# Mutating a minibinder against hemerythrin

The target is hemerythrin from *Paramagnetospirillum kuznetsovii*.

Target sequence: MQSIQWDPSFSVGIAKLDDDHKKLIQLINSLYEAWNLGKDGLVIGSLFDALQVYTDSHFQREEAVLLALEYDRMPQQQHAHACLVGALQNFRTRYLAGGQATKPTAEMNAFLRSWLLDHILTEDLMYRALLASPESLALFDPYRLDL

Starting binder sequence: SDELRREFFGDMSEEEFDEAADRRFEYIRENDPEMREQYEKHGLETAQDYFDAFERELGEDALAFLYQIVLFRAPQ

Computed backbone of the complex, before any changes:
């Protein structure tokens, strides 16, 4: 199973959001490992539930940051987040139903990798450039946001 | 440091965490037929039984993911 490794190029410049992404990577890697070891539906279902809950928590924090920055693509970001949540729920229905974990396929493994990395590298790049500006960072204190 | 572990619990006491964890456990049992089947299959009656079973399979480090579920879903 090809695990996802954190890379400094994934950083969005806010420590709390970077920590979220690192934890999501760890969750996905734990799910891959559990599938490869043949763990049963208690383990797989639990890791998936954790992934869904943590994803919701992360999106709430990310949207709070972007709202504070008056990000002009907020509707697009929120729509992308909703689509990612829905895709994750559909993944559970398709591949984890029936009380036994489905054996992983190449498509299942690629889904979770693409699901996370497309969020980071495609959507978050749009606001990462905004946050890299000294003028924007001067307007923002990530330790003062209610995260 | 243990600062990251405090972020899982926040200001919640151990007793408050245990109560929230049991409420979450019952909520899942009532509303998720697939996990209810797993809980019954594994003989899980409390949140602690669930945490113990998960830790046995994946180890203590992975347990932190399940604690996040309780903190996110703590009662309003």
């Amino acid at each position: 199973m090809q695990s996802i490794q954190w890379d400094p190029s994934f950083s969005v410049g806010i420590a709390k959001l970077d920590d979220d992404h690192k934890k999501l990577i760890q969750l996905i890697n734990s799910l891959y490992e559990a599938w490869n070891l043949g763990k049963d539906g208690l383990v797989i279902g639990s890791l998936f539930d954790a992934l869904q809950v943590y994803t919701d928590s992360h999106f709430q924090r990310e949207e709070a940051v972007l709202l504070a920055l008056e990000y002009d693509r907020m509707p697009q970001q929120q729509h992308a987040h909703a689509c990612l949540v829905g895709a994750l729920q559909n993944f559970r229905t398709r591949y984890l139903a029936g009380g036994q974990a489905t054996k992983p396929t190449a498509e299942m493994n690629a889904f979770l990798r693409s699901w996370l990395l497309d969020h980071i590298l495609t959507e978050d790049l749009m606001y990462r450039a905004l946050l890299a500006s000294p003028e924007s960072l001067a307007l923002f204190d990530p330790y003062r946001l209610d995260l | 440091s243990d600062e990251l572990r405090r972020e899982f619990f926040g200001d919640m006491s151990e007793e408050e965490f245990d109560e929230a964890a049991d409420r979450r456990f019952e909520y899942i049992r009532e509303n998720d037929p697939e996990m209810r089947e797993q809980y019954e299959k594994h003989g899980l009656e409390t949140a602690q039984d669930y945490f113990d079973a998960f830790e046995r399979e994946l180890g203590e480090d992975a347990l932190a993911f399940l604690y996040q579920i309780v903190l996110f879903r703590a009662p309003q």

All structures here are computed models, and every effect on binding is a prediction drawn from them, not a measurement.

## Phe8 to Val

Changing Phe8 to Val in the binder's first helix leaves predicted binding unchanged. The phenylalanine only grazes target Lys23, and the smaller valine makes no lasting contact, so there seems to be little to lose. The starting design remains the parent, on which the next variant is built.

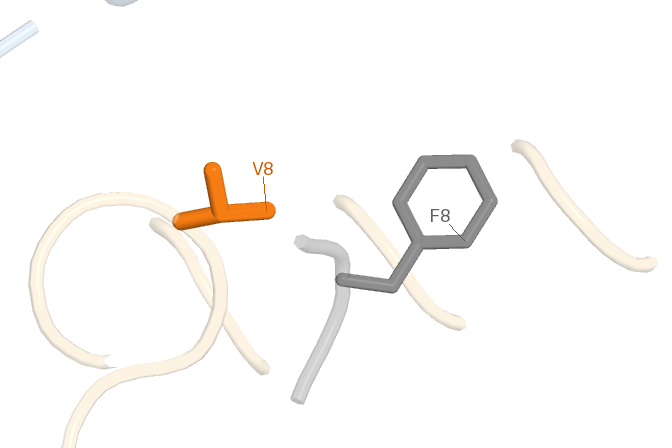
Phe8 to Val, with the old binder laid onto the new pose: the old side chain is gray and the new one orange, and no target residue (otherwise blue) is near enough to draw. Each close-up shows one of several predicted models, with close polar atoms joined by dashes; a bond that most other predictions lack is treated as absent in the text.

## Tyr50 to Lys

With Tyr50 changed to Lys in helix 4, the variant scores level with the parent. The tyrosine lies against target Leu42 and Ser46 and hydrogen-bonds to the serine, whereas lysine only brushes Ser46 and Asp49. Elsewhere, binder Phe65 gains target Ser30, and binder Ile69 loses target Asp49. Tyrosine stays, although its contacts appear dispensable.

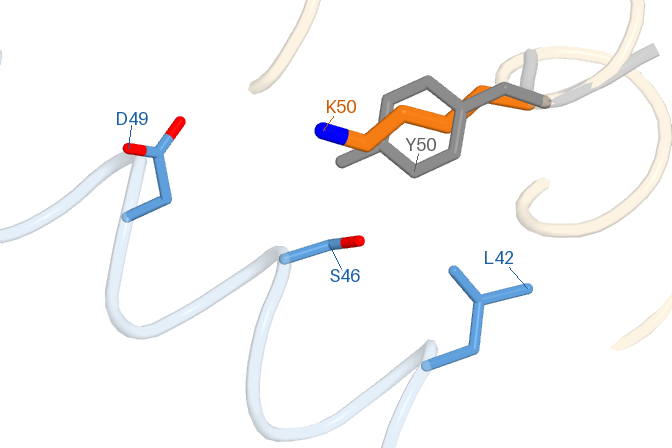
Tyr50 to Lys, with target Leu42, Ser46 and Asp49.

## Leu44 to Met and Leu58 to Glu

Combining Leu44 to Met in a loop with Leu58 to Glu in helix 4 makes predicted binding weaker. In the parent, Leu44 touches target Leu42, and Leu58 covers target Val43 and Leu47. The variant cannot be placed reliably on the target. A carboxylate against nonpolar side chains is a plausible cause, but the mutations are not tested separately. Both are dropped.

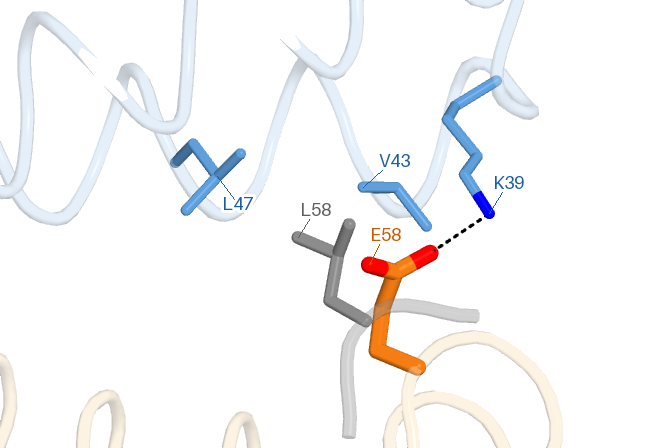
Leu58 to Glu, with target Lys39, Val43 and Leu47.

## Glu57 to Gln

Mutating Glu57 to Gln in helix 4 sends computed binding up sharply. Both residues touch target Val43 and make a backbone hydrogen bond to target Lys39. Glutamine gives up the salt bridge with Lys39 but hydrogen-bonds to target Asp40, while binder Ile69 loses contact with target Asp49.

An amide can donate a hydrogen bond to aspartate, which a charged glutamate cannot. That may help in this parent, though it need not account for the whole gain. The variant becomes the new parent.

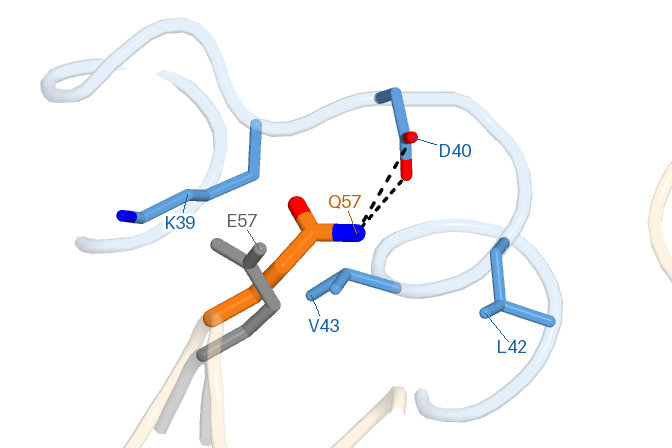
Glu57 to Gln, with target Lys39, Asp40, Leu42 and Val43.

## Phe65 to Met

The Phe65 to Met variant, altered in helix 5, is inferior by the score. The aromatic ring spans target Gln26, Leu27, Ser30 and Leu47, and methionine retains only Leu27. A narrow, flexible chain probably covers this broad patch less well than a flat ring. Phe65 is kept.

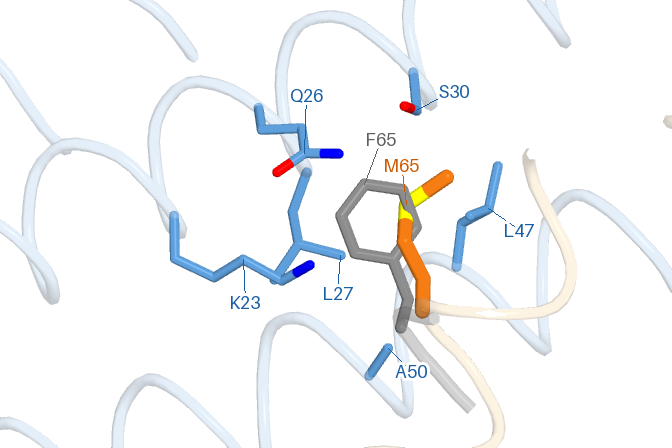
Phe65 to Met, with target Lys23, Gln26, Leu27, Ser30, Leu47 and Ala50.

## Leu58 to Met

Predicted binding is improved when Leu58 changes to Met. The side chain keeps target Val43 but trades Leu47 for Lys39. Methionine is longer and unbranched, so it may reach the target's loop more easily while staying nonpolar beside the valine. Met58 joins Gln57 in the parent.

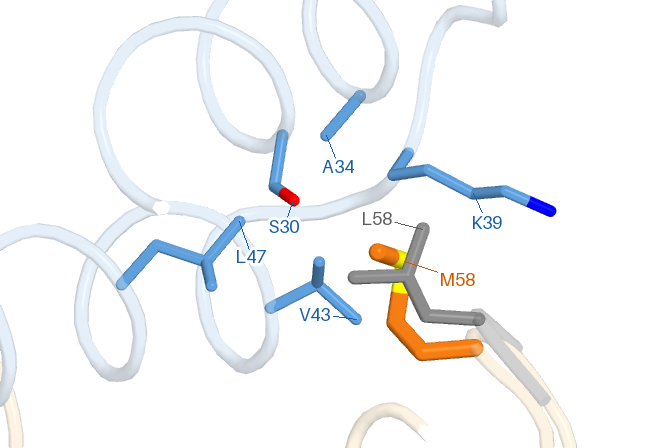
Leu58 to Met, with target Ser30, Ala34, Lys39, Val43 and Leu47.

## Met35 to Leu and Gln57 to His

Together, Met35 to Leu in helix 3 and Gln57 to His score far below the parent. Met35 normally rests on target Gly45, while Gln57 hydrogen-bonds to target Lys39 and Asp40 and touches Val43. The variant has no dependable binding position. Branched leucine might fit poorly over the glycine, or histidine's ring might misalign with the loop, but the blame cannot be assigned. Neither mutation is kept.

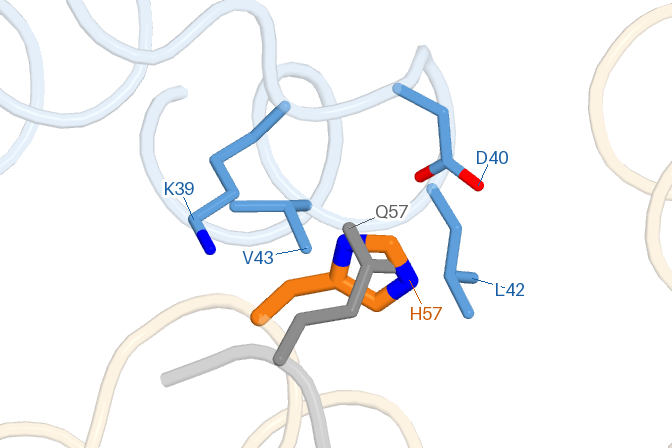
Gln57 to His, with the variant laid onto the parent's pose beside target Lys39, Asp40, Leu42 and Val43.

## Glu37 to Arg

Reversing a charge in helix 3, Glu37 to Arg, has no appreciable effect on predicted binding. Glutamate just skims target Gly99, and arginine finds no steady partner. The position seems too peripheral for charge to matter, and the parent stands.

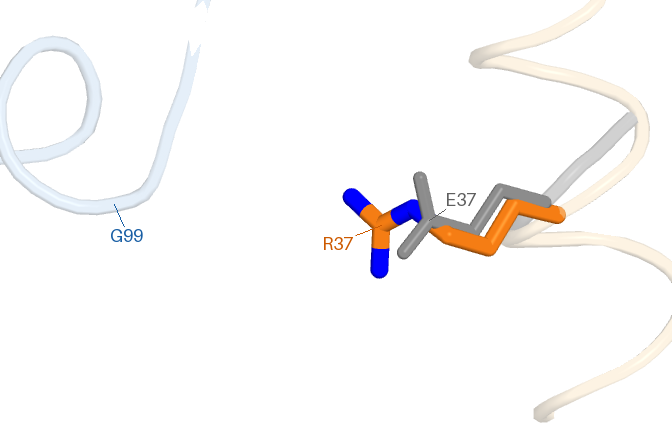
Glu37 to Arg, with target Gly99.

## Gln38 to Glu

Computed binding holds steady after Gln38 to Glu, also in helix 3. Glutamate preserves the contacts with target Gly41 and Leu42 and the hydrogen bond to the Leu42 backbone, though it brings a like charge near target Asp40. The similar shape probably lets it do the same job. Gln38 remains.

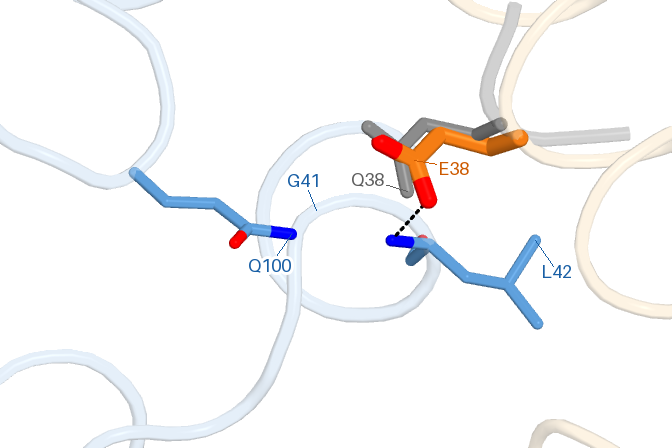
Gln38 to Glu, with target Gly41, Leu42 and Gln100.

## Arg24 to Phe

The Arg24 to Phe variant, altered in helix 2, scores about the same as the parent. The salt bridge with target Asp49 disappears, and the ring makes no persistent contact. Packing shifts elsewhere: binder Phe65, for example, gains target Ala50 and Tyr54 but loses Gln26. Either the bridge contributes little or these shifts compensate. The mutation is set aside.

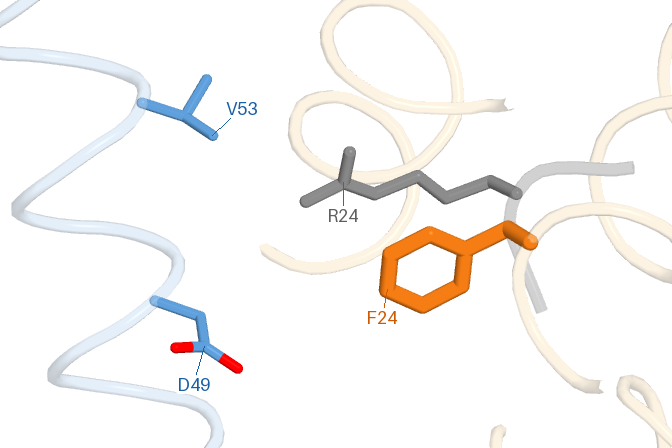
Arg24 to Phe, with target Asp49 and Val53.

## Ile69 to Phe

Enlarging Ile69 to Phe in helix 5 reduces predicted binding. Isoleucine sits against target Ala50 and Val53. The ring keeps Ala50 and reaches Leu27 and Tyr54, but leaves Val53. Meanwhile, binder Phe65 loses target Leu47, and binder Gln68 loses target Tyr54. The extra bulk seems to gain contacts at its neighbors' expense, so Ile69 stays.

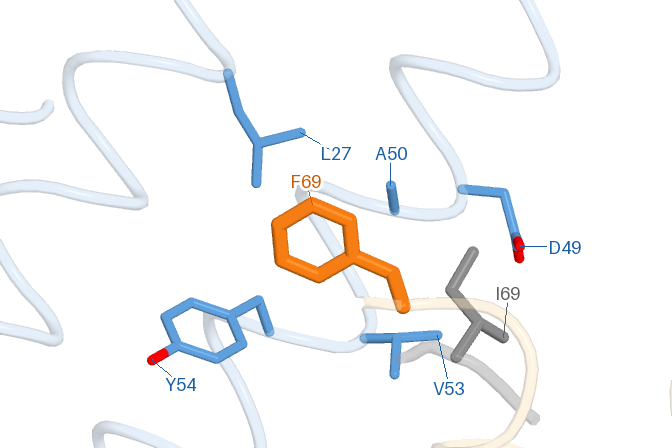
Ile69 to Phe, with target Leu27, Asp49, Ala50, Val53 and Tyr54.

## Gln57 to Glu and Gln68 to Phe

Pairing Gln57 to Glu with Gln68 to Phe in helix 5 leaves predicted binding much as it was. Glu57 regains the salt bridge with target Lys39 but lacks the hydrogen bonds to Lys39 and Asp40. Phe68 extends the contact with target Tyr54 to Val53 and Ser57, while binder Met58 loses target Lys39 and binder Phe72 loses target Tyr54. The effects could cancel, or each could be small. The pair is not adopted.

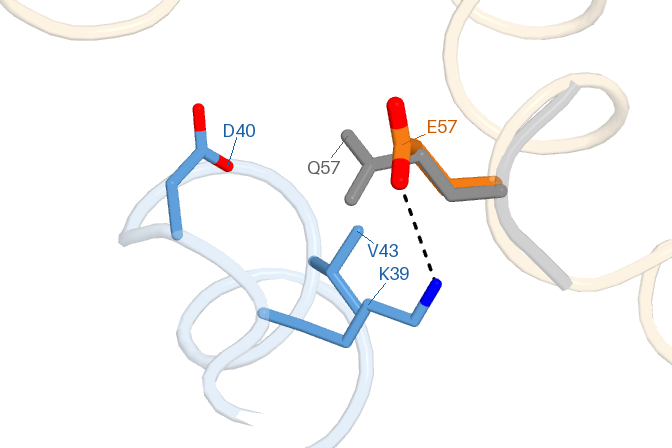
Gln57 to Glu in the double variant, with target Lys39, Asp40 and Val43.

## Gln57 to Glu

On its own, Gln57 to Glu also scores on a par with the parent. The hydrogen bond to target Asp40 gives way to the Lys39 salt bridge, and the backbone bond and Val43 contact persist. Binder Glu34 and Leu66 pick up target Ala97 and Ser46, respectively.

The opposite mutation gave a large predicted gain earlier, when position 58 was leucine. Glutamine's advantage may therefore depend on its neighbor, and the Asp40 bond alone does not explain it. The parent keeps Gln57.

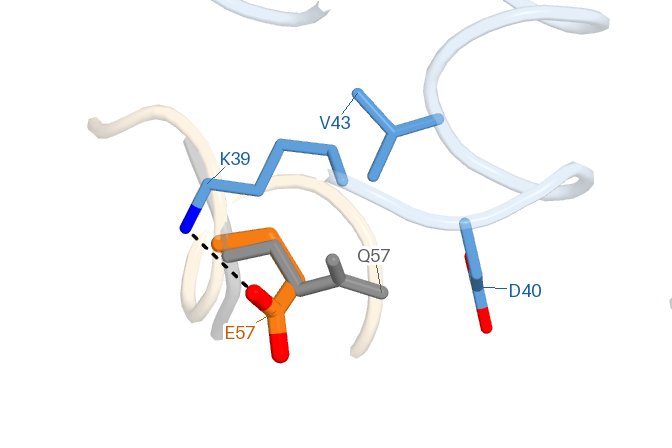
Gln57 to Glu alone, with target Lys39, Asp40 and Val43.

## Arg24 to Glu

Predicted binding is essentially unchanged by Arg24 to Glu. A like charge now faces target Asp49, but binder Arg73 forms a salt bridge with that aspartate and may offset the repulsion. Binder Phe65 also gains target Tyr54, and binder Tyr50 loses its packing against target Ser46. Arg24 stays, though both replacements suggest that its bridge is optional.

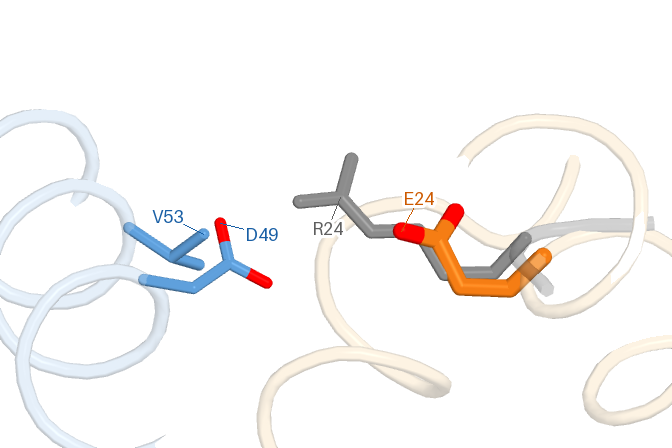
Arg24 to Glu, with target Asp49 and Val53.

## Gln38 to Arg and Phe65 to Val

Computed binding goes down steeply with Gln38 to Arg and Phe65 to Val, and no trustworthy complex emerges. The mutations disturb two sites: Gln38 against target Gly41 and Leu42, and Phe65 across target Gln26, Leu27, Ser30 and Leu47. Losing the ring is a reasonable suspect, given the Met65 result, but the long arginine could also interfere. Both are discarded.

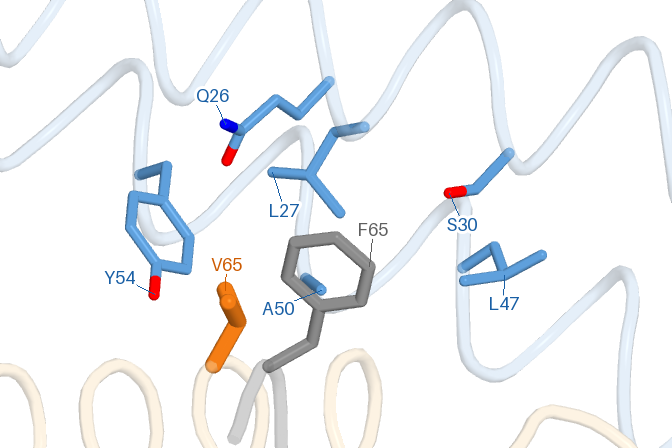
Phe65 to Val, with the variant laid onto the parent's pose beside target Gln26, Leu27, Ser30, Leu47, Ala50 and Tyr54.

## Gln68 to Leu

Gln68 to Leu is neither superior nor inferior by the score. The side chain exchanges target Tyr54 for target Lys23. As with the variant carrying Phe68, a more hydrophobic residue brings no evident benefit, and glutamine is retained.

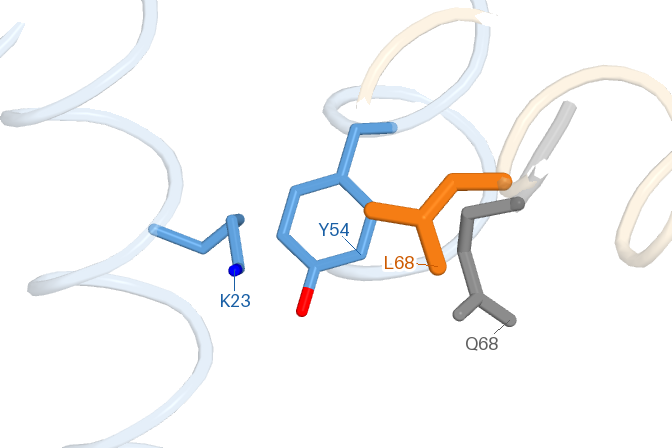
Gln68 to Leu, with target Lys23 and Tyr54.

## Tyr39 to Asp

Changing Tyr39 to Asp in helix 3 makes predicted binding much weaker. Tyrosine leans against target Leu42, and with aspartate the binder's placement becomes uncertain. A short, charged side chain is a poor partner for leucine, and it may also unsettle the binder's own packing. Tyr39 is kept.

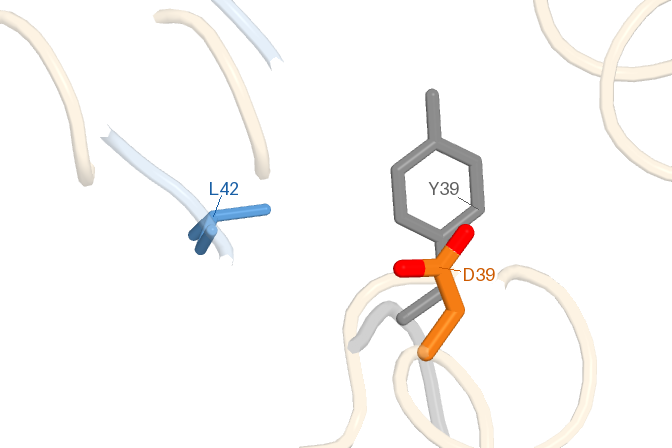
Tyr39 to Asp, with the variant laid onto the parent's pose beside target Leu42.

## Ile28 to Val and Phe72 to Ile

The variant with Ile28 to Val in helix 2 and Phe72 to Ile in helix 5 scores above the parent. Position 28 remains in marginal contact with target Asp49, and Ile72 meets target Val53, Tyr54 and Ser57 just as the ring does. Smaller side chains may let the surfaces settle together, but the unchanged contacts do not explain the gain, and neither mutation can be credited alone. Both pass into the new parent.

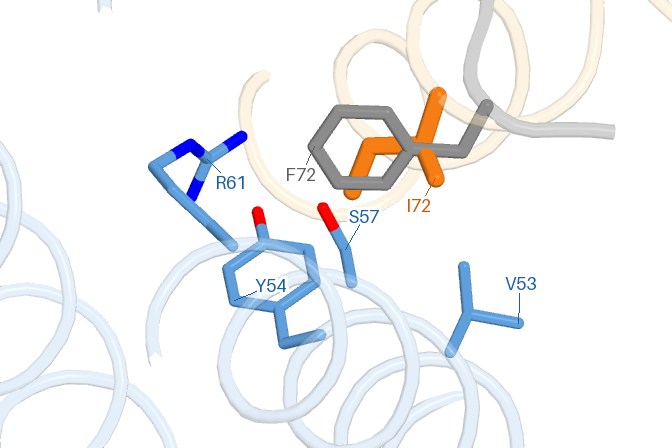
Phe72 to Ile, with target Val53, Tyr54, Ser57 and Arg61.

## Leu66 to Gln

Predicted binding is reduced by Leu66 to Gln in helix 5. Leucine only brushes target Ser46, and glutamine is similarly loose against Ser46 and Ala50. However, binder Phe65 loses target Ser30 and Leu47, and binder Ile69 loses target Asp49. Leucine may support these neighbors in a way the polar amide cannot, and it is retained.

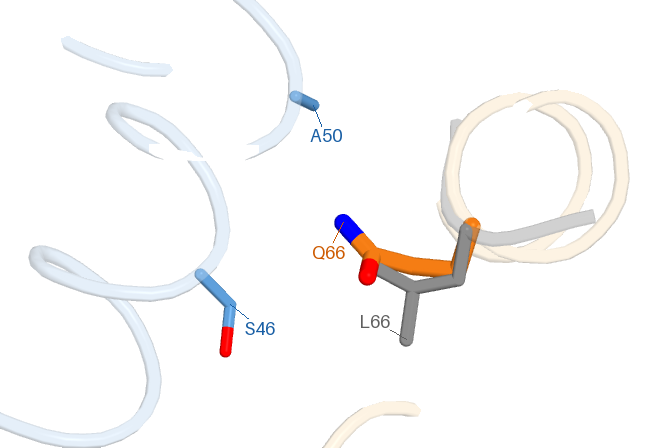
Leu66 to Gln, with target Ser46 and Ala50.

## The resulting design

The best design carries Ile28 to Val, Glu57 to Gln, Leu58 to Met and Phe72 to Ile. It scores far above the starting binder, and its interface is modeled with confidence.

Final binder sequence: SDELRREFFGDMSEEEFDEAADRRFEYVRENDPEMREQYEKHGLETAQDYFDAFERQMGEDALAFLYQIVLIRAPQ

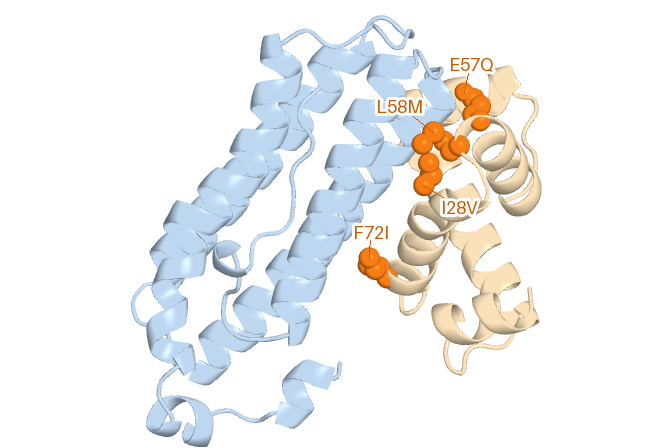
The final complex, with the target pale blue, the binder pale orange and the mutated side chains as orange spheres.

## What this target wants from a binder

The predictions favor nonpolar packing against two neighboring regions of the target. One runs from Lys39 to Leu47. Here binder Tyr39 covers target Leu42, and replacing it with aspartate is costly. Binder position 58 does best with flexible methionine, which in the final model touches target Ala34, Lys39 and Val43. Beside it, binder Gln57 hydrogen-bonds to the target's Lys39 and Asp40, although glutamate does about as well once Met58 is present. Binder Met35, Gln38, His42, Leu44 and Phe54 complete this patch, but their individual contributions are unresolved.

The other region is the helical surface around target Leu27, Leu47, Ala50, Val53 and Tyr54. The predictions favor a broad aromatic ring at binder position 65, leucine supporting it at 66, and compact isoleucine at 69. Isoleucine also suits position 72, at least alongside Val28.

Binder positions 8, 24, 37, 50 and 68 tolerate the replacements tried, and no salt bridge tested appears essential. The models argue against a short acid at binder position 39, loss of the ring at 65, a polar amide at 66 and extra bulk at 69. Glu58, Leu35, His57 and Arg38 in the binder also deserve caution, though each appears only in a double variant.